The starting design is a 77-residue minibinder whose two helices lie across the strands of its target, the CRISPR-associated endoribonuclease Cas2 from the Terrabacteria group.

Target sequence: MRTLLFFDLPTYTLEDRKNYRKFVKLIKTNGFYMLQESVYCRMSIDQQMADTVANRLKASVPPDGNIMLLNVTEKQFSSMQILLGESKTDVLTSDERVVFL

Starting design: MPKSKSSKARKKKLEKRLKKAQKRLQKAAKRFLALLDEYVNSGGKPDPKLQKKIAKALAKVAKRNKRVAKAKRKLRQ

Backbone model:
């Protein structure tokens, strides 16, 4: 299964920008990669792993932004790969699609 | 800023707008998933028109998410 993360965080104040950087670092540390502008993706082995990551992110959600997680099946994700192409992931390093994306 | 006895009324209005933005985001997400299901049900055959619809629906989800974030910020002000 795949987890899509949609986020929009404000960058108007110094505190906003600090929260933005902190959140982006947190999602990257948790295995999210950019699929396109403002949309990130992560692979989860099962629902338990997806829930664990979601709960971790909840603790760090800034007050002024909005973050939405959307779980999709592998078949649904295949539809998206055709649309997004290779260049956005830029991580094709194996015979399998490391660029997954 | 005019001192309004209706600061409760302003907050209630902004809360209603936030709720509406959240409903629109949910609707956009459901449409995006429905279009993905349409592609899956077609057996994943190339369909440039459907692919374009999916790309637009994804962008709309991101746009609606931004609207929710803006509504939250106004409510905090």
């Amino acid at each position: 299964m795949r987890t899509l993360l949609f986020f929009d965080l404000p960058t108007y104040t110094l505190e906003d920008r600090k929260n933005y950087r902190k959140f982006v670092k947190l999602i990257k540390t948790n295995g999210f990669y950019m699929l396109q502008e403002s949309v990130y993706c992560r692979m989860s082995i099962d629902q338990q792993m997806a829930d664990t990551v979601a709960n971790r992110l909840k603790a760090s959600v800034p007050p002024d932004g909005n973050i939405m997680l959307l779980n999709v099946t592998e078949k649904q994700f295949s539809s998206m790969q055709i649309l997004l192409g290779e260049s956005k992931t830029d991580v094709l390093t194996s015979d399998e699609r490391v660029v997954f994306l | 800023m005019p001192k309004s006895k209706s600061s409760k009324a302003r907050k209630k209005k902004l809360e209603k707008r936030l709720k509406k933005a959240q409903k629109r985001l949910q609707k956009a997400a459901k449409r995006f998933l429905a279009l993905l299901d349409e592609y899956v049900n077609s057996g994943g055959k190339p369909d440039p028109k459907l692919q374009k619809k999916i790309a637009k629906a994804l962008a709309k989800v991101a746009k609606r998410n931004k609207r929710v974030a803006k509504a939250k910020r106004k409510l905090r002000q």

On the binder's first helix, Leu25, Ala29, Phe32, Leu33 and Leu36 cover a largely hydrophobic surface around target Met68, Leu70 and Met80. The second helix passes over target Phe6 and Asn66, then ends beside a loop containing target Asp64. All structures and binding effects described here come from a prediction model, not from laboratory experiments.

## Mutant 1: positions 32 and 65

What happens if we change binder phenylalanine 32 to leucine and asparagine 65 to aspartate?

Prediction: The modelled interaction gets much weaker, and the starting design remains the current lead. Binder Phe32 rests against target Leu4, Leu70 and Met80, while Asn65 hydrogen-bonds to target Asn66 and the Phe6 backbone. The mutant cannot be placed reliably. Lost hydrophobic bulk or a partly buried charge could be responsible.

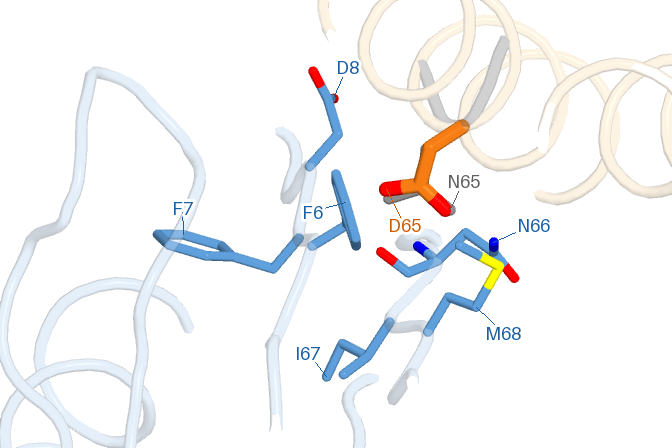
Asparagine 65 to aspartate, laid onto the earlier pose, with the old side chain gray, the new one orange, and target residues including Phe6, Asp8 and Asn66 blue. Dashes in these pictures mark polar contacts in a single prediction; the discussion ignores those that don't recur across predictions.

## Mutant 2: positions 7 and 26

What comes of changing serine 7 to lysine and glutamine 26 to lysine in the binder's first helix?

Prediction: Computed binding holds about level, so neither mutation is kept. Neither original residue has a steady partner. Lys7 still has none, while Lys26 and its neighbour Leu25 reach target Phe100 without evident benefit.

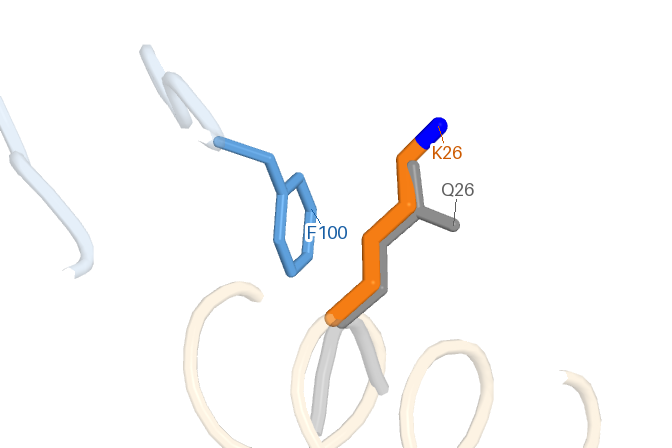
Glutamine 26 to lysine beside target Phe100, with the old binder laid onto the new pose.

## Mutant 3: position 65

Suppose we change only binder asparagine 65 to phenylalanine: which way does it go?

Prediction: The mutant ranks about the same and is set aside. The ring gives up asparagine's hydrogen bonds and spreads over target Phe6, Phe7, Asp8, Asn66, Ile67 and Met68. Broader packing may roughly repay the lost polar bonds.

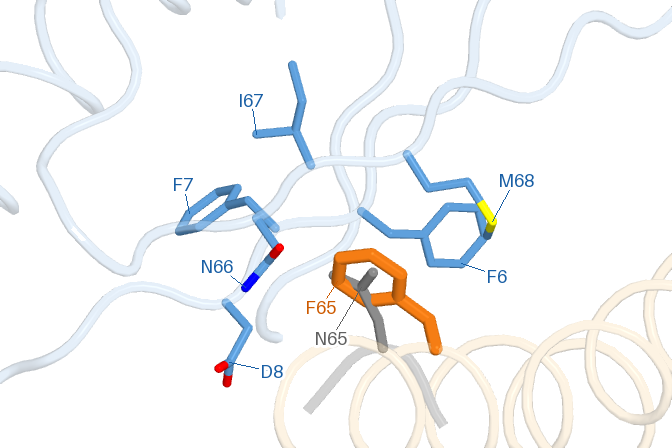
Asparagine 65 to phenylalanine among target Phe6, Asp8, Asn66 and Met68.

## Mutant 4: positions 39, 58 and 66

How does the binder respond to tyrosine 39 to phenylalanine, leucine 58 to arginine and lysine 66 to tyrosine?

Prediction: Computed binding goes down sharply. In the current lead, Tyr39 meets target Ser79, Leu58 meets target Phe6 and Leu84, and Lys66 meets target Asp8. No dependable pose emerges for the mutant. Arginine's charge in hydrophobic surroundings is a plausible cause, though the other mutations may contribute.

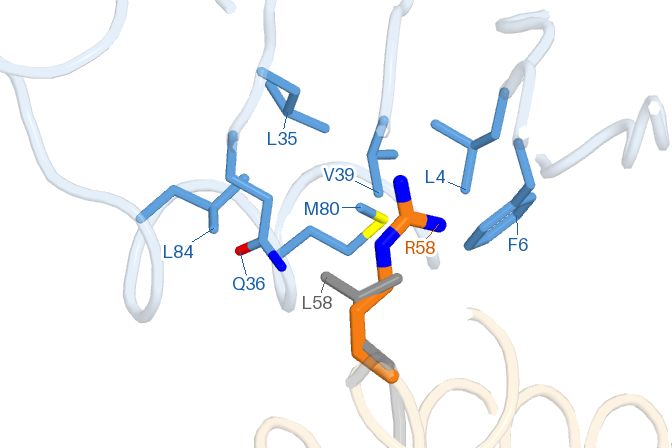
Leucine 58 to arginine, laid onto the earlier pose near target Phe6, Val39, Met80 and Leu84.

## Mutant 5: positions 25 and 33

What would you expect from binder leucine 25 to asparagine with leucine 33 to isoleucine?

Prediction: The ranking hardly moves, and the current lead stays. Leu25 lies against target Met68, which Asn25 only grazes. Ile33 trades leucine's contact with target Leu70 for faint ones with Val72 and Gln76. These leucines may be dispensable, or new contacts from the second helix to target Pro63 and Asp64 may compensate.

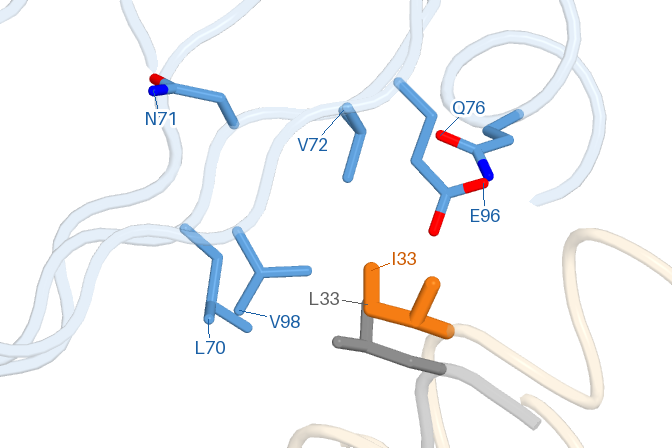
Leucine 33 to isoleucine near target Leu70, Val72 and Gln76.

## Mutant 6: positions 68 and 73

Toward the end of the binder's second helix, what do valine 68 to isoleucine and arginine 73 to valine do?

Prediction: Modelled binding is essentially unchanged, and neither is adopted. Ile68 touches target Asn66 as valine does. Val73 keeps the packing against target Pro10 and Tyr12 but loses arginine's salt bridges to Asp16 and Asp64. Those bridges may be worth little, as is common where water competes for the charges.

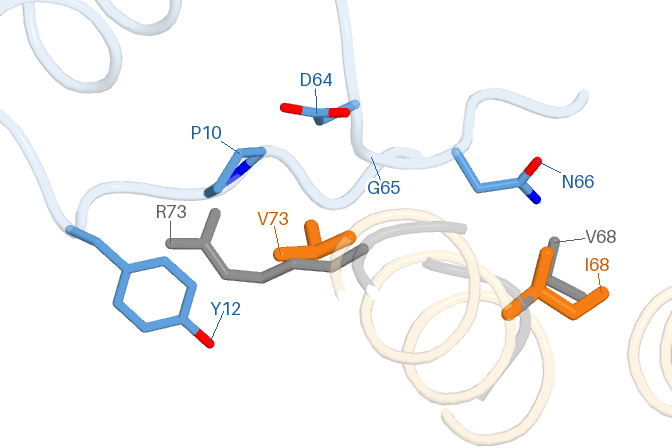
Arginine 73 to valine and valine 68 to isoleucine near target Pro10, Tyr12, Asp64 and Asn66, with the old binder laid onto the new pose.

## Mutant 7: position 58

What follows from a single binder mutation, leucine 58 to histidine?

Prediction: This mutant is far inferior by the score. Leucine sits against target Phe6 and Leu84, whereas the histidine mutant has no trustworthy placement. With nothing else changed, the loss belongs to this position, probably because a polar ring suits those greasy neighbours poorly.

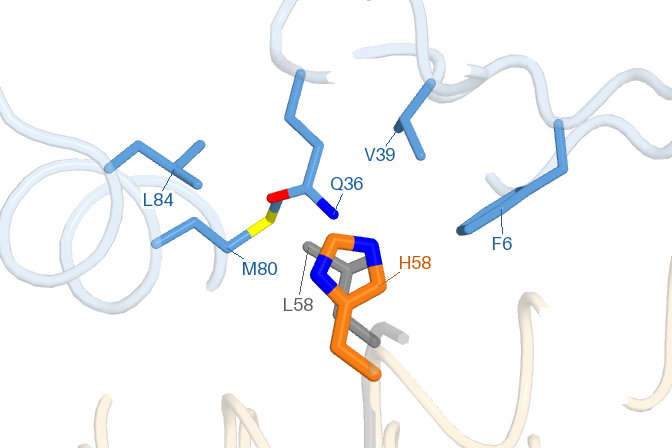
Leucine 58 to histidine, laid onto the earlier pose near target Phe6, Met80 and Leu84.

## Mutant 8: positions 32 and 39

Where do binder phenylalanine 32 to tyrosine and tyrosine 39 to arginine take us?

Prediction: The mutant ranks lower than the current lead, and its pose is uncertain. Tyr32 would bring a hydroxyl among target Leu4, Leu70 and Met80, whose side chains offer it no good hydrogen-bond partner. Arg39 replaces the ring beside target Ser79. Either could account for the decline.

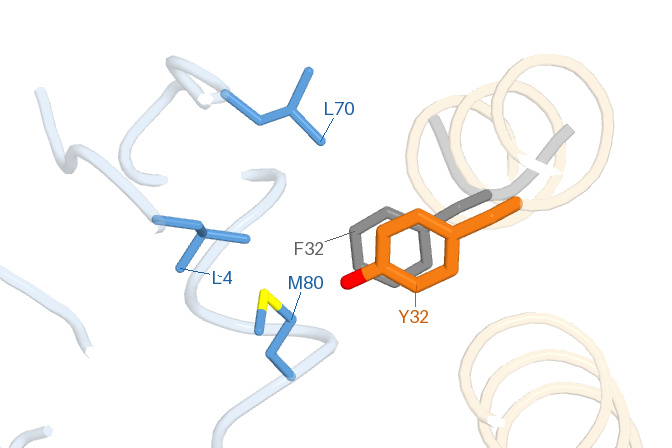
Phenylalanine 32 to tyrosine, laid onto the earlier pose by target Leu4, Leu70 and Met80.

## Mutant 9: positions 54, 58 and 65

What if the binder's second helix takes isoleucine 54 to leucine, leucine 58 to methionine and asparagine 65 to glycine?

Prediction: Computed binding goes down, so the current lead stands. The original residues touch target Leu83, Leu84, Phe6 and Asn66, but the mutant's contacts cannot be read with confidence. Leu54 and Met58 remain hydrophobic, which makes glycine a reasonable suspect: it removes a hydrogen-bonding side chain and tends to loosen helices.

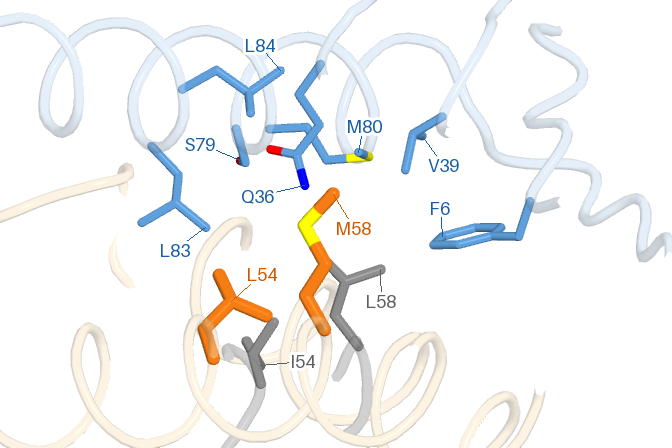
Leucine 58 to methionine and isoleucine 54 to leucine near target Phe6, Met80, Leu83 and Leu84.

## Mutant 10: position 66

How does binder lysine 66 to arginine fare?

Prediction: It is about equal by the score and is not carried forward. Both side chains are long and positive, and both lean on target Asp8, so the target apparently sees little difference.

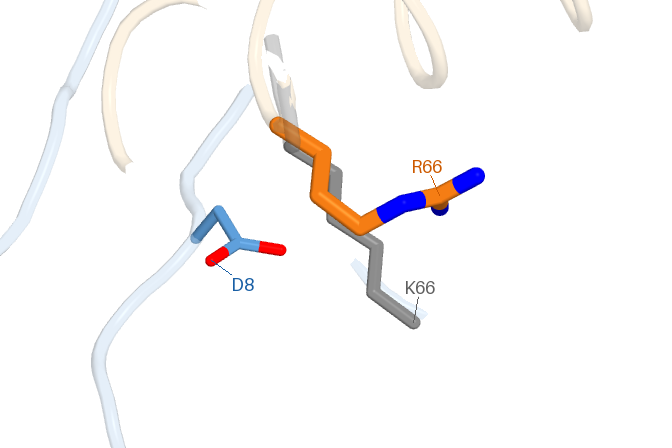
Lysine 66 to arginine beside target Asp8.

## Mutant 11: positions 39, 58 and 65

What do you expect from binder tyrosine 39 to lysine, leucine 58 to phenylalanine and asparagine 65 to phenylalanine?

Prediction: The modelled interaction gets much stronger, and this mutant becomes the current lead. Lys39 retains the contact with target Ser79. Phe58 keeps target Phe6 and meets Met80 in place of Leu84. Phe65 again exchanges hydrogen bonds for broad coverage of target Phe6 to Asp8 and Asn66 to Met68. Nearby, binder Lys66 gains a salt bridge to target Asp8.

Recall that Phe65 alone makes little difference. The two new rings may work together around target Phe6, but we cannot assign the gain to any one mutation.

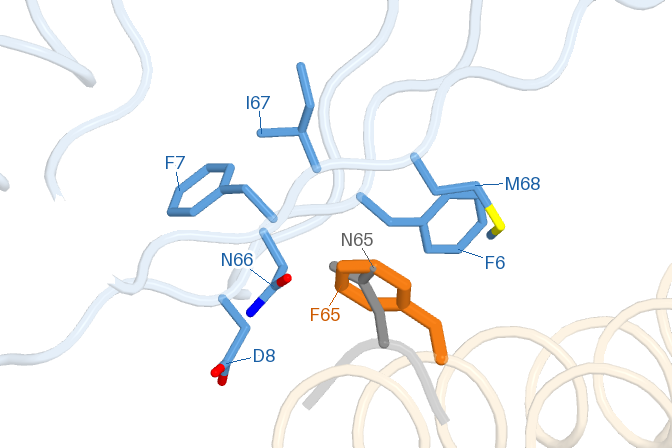
Asparagine 65 to phenylalanine with target Phe6, Phe7, Asp8, Asn66, Ile67 and Met68.

## Mutant 12: positions 58, 65 and 76

What results from binder phenylalanine 58 to glutamine, phenylalanine 65 to tryptophan and arginine 76 to lysine?

Prediction: Predicted binding is greatly reduced, and all three are dropped. In the current lead both rings press on target Phe6, and Arg76 pairs with target Asp64. The mutant finds no convincing position. Glutamine may be too polar or tryptophan too bulky, and their effects cannot be separated from lysine's.

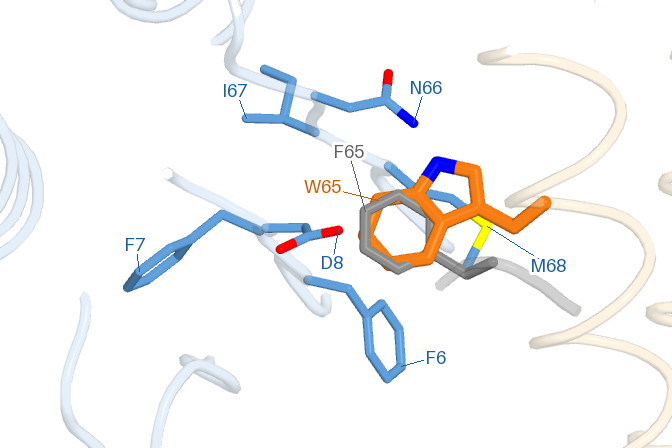
Phenylalanine 65 to tryptophan near target Phe6, Asp8, Asn66 and Met68.

## Mutant 13: positions 5 and 29

Back on the binder's first helix, what about lysine 5 to leucine and alanine 29 to isoleucine?

Prediction: Computed binding goes up, and both mutations enter the current lead. Position 5 has no steady target contact before or after. Ala29 has none in the previous lead either, but Ile29 reaches target Met68 and Leu70, while binder Leu33 loses touch with that leucine. Better filling of this hydrophobic patch is the likelier explanation, although Ile29 is not tested alone.

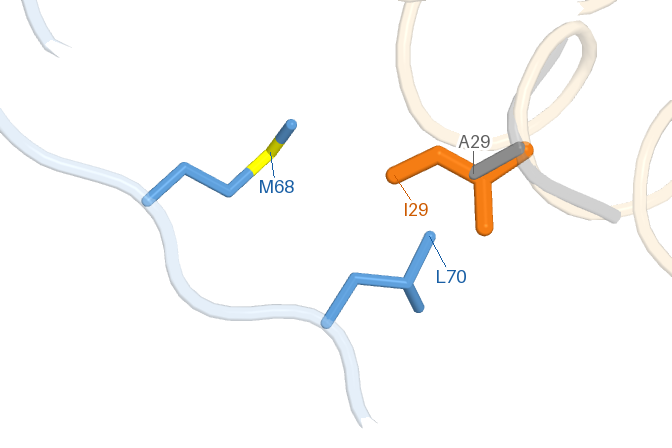
Alanine 29 to isoleucine beside target Met68 and Leu70.

## Mutant 14: positions 39, 58 and 73

How do binder lysine 39 to alanine, phenylalanine 58 to lysine and arginine 73 to glutamine play out?

Prediction: The mutant ranks far lower and is discarded. In the current lead, Lys39 touches target Ser79, Phe58 sits among target Phe6, Gln36 and Met80, and Arg73 engages target Asp8 and the Asp64 backbone. The mutant's placement is unreliable. Suspicion falls on Lys58, since every polar or charged residue tried there accompanies a large drop.

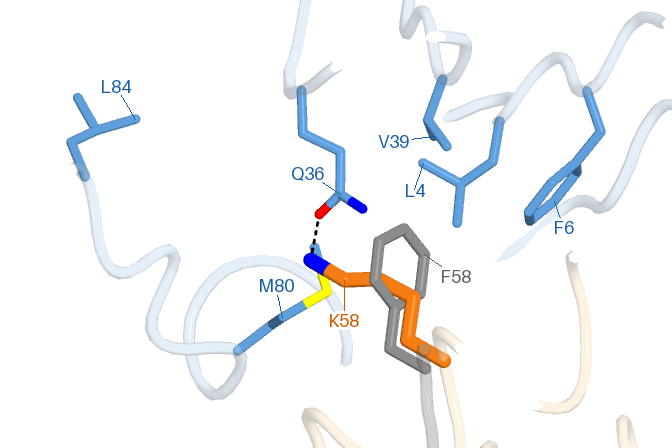
Phenylalanine 58 to lysine, laid onto the earlier pose near target Phe6, Gln36, Val39 and Met80.

## Mutant 15: position 59

What does binder alanine 59 to glutamine do?

Prediction: Predicted binding is improved, and Gln59 joins the current lead. Alanine makes no lasting contact from this spot on the second helix, whereas the longer glutamine hydrogen-bonds to target Gln36. Amides can both donate and accept hydrogen bonds, and this pairing beside the hydrophobic patch probably explains the gain.

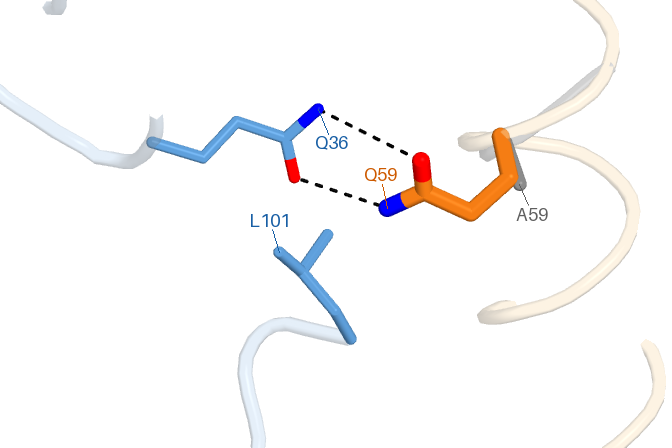
Alanine 59 to glutamine with target Gln36 and Leu101.

## Mutant 16: positions 42 and 76

What is the effect of binder serine 42 to asparagine with arginine 76 to lysine?

Prediction: The modelled interaction stays about as strong, and the current lead is retained. Neither residue at 42 holds a target contact. Arg76 by now only brushes target Asp64, Gly65 and Asn66, and Lys76 only brushes Asp64, so little seems to be at stake.

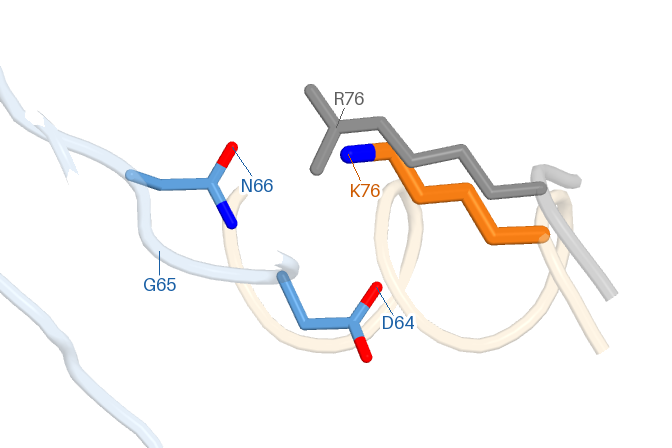
Arginine 76 to lysine near target Asp64, Gly65 and Asn66.

## Mutant 17: positions 37, 44 and 60

What happens with binder aspartate 37 to asparagine, glycine 44 to leucine and lysine 60 to methionine?

Prediction: Computed binding is much the same, and none is kept. Asn37 preserves the hydrogen bond to target Gln76, suggesting that it needs no charge. Leu44, in the binder's loop, adds only glancing contact with target Lys75 and Ser79. Position 60 remains without a steady partner.

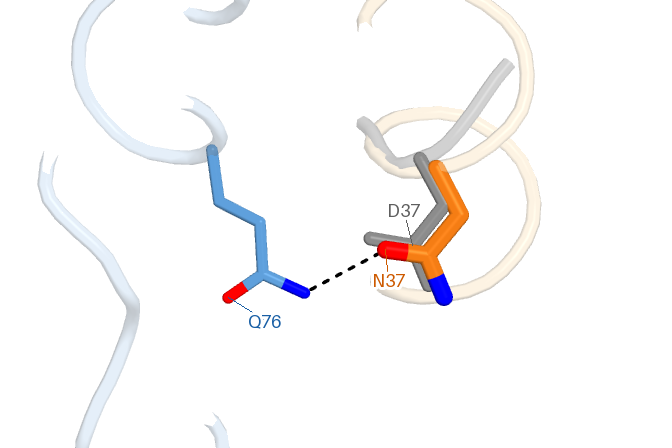
Aspartate 37 to asparagine beside target Gln76.

## What does this target want?

The best design overall is mutant 15, which ranks far higher than the start. It carries lysine 5 to leucine, alanine 29 to isoleucine, tyrosine 39 to lysine, leucine 58 to phenylalanine, alanine 59 to glutamine and asparagine 65 to phenylalanine, and its interface is confidently predicted.

Final design: MPKSLSSKARKKKLEKRLKKAQKRLQKAIKRFLALLDEKVNSGGKPDPKLQKKIAKAFQKVAKRFKRVAKAKRKLRQ

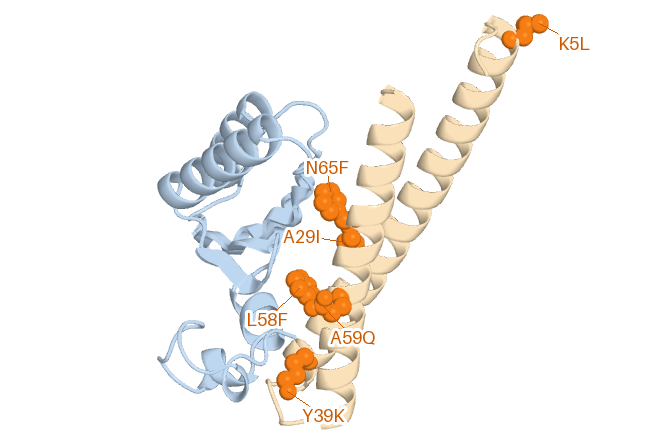
The final complex, with the target pale blue, the binder pale orange and side chains that differ from the start as orange spheres.

The predictions favor a hydrophobic centre built around target Phe6. Binder Phe58 fits against target Phe6, Val39 and Met80, while binder Phe65 covers the neighbouring strands, though it brings no gain alone. On the first helix, they favor isoleucine at 29 and phenylalanine at 32 over target Met68, Leu70 and Met80, with binder Leu36 alongside.

Around that centre, they favor polar side chains that reach a partner: glutamine at 59 for target Gln36, and aspartate or asparagine at 37 for target Gln76. Binder Lys66 and Arg73 pair with target Asp8, although the charged end of this helix tolerates several substitutions.

Above all, the predictions argue against polar or charged residues at binder position 58. Leucine or tyrosine at 32, and aspartate, glycine or tryptophan at 65, also look unfavorable, with less certainty because each appears only alongside other mutations.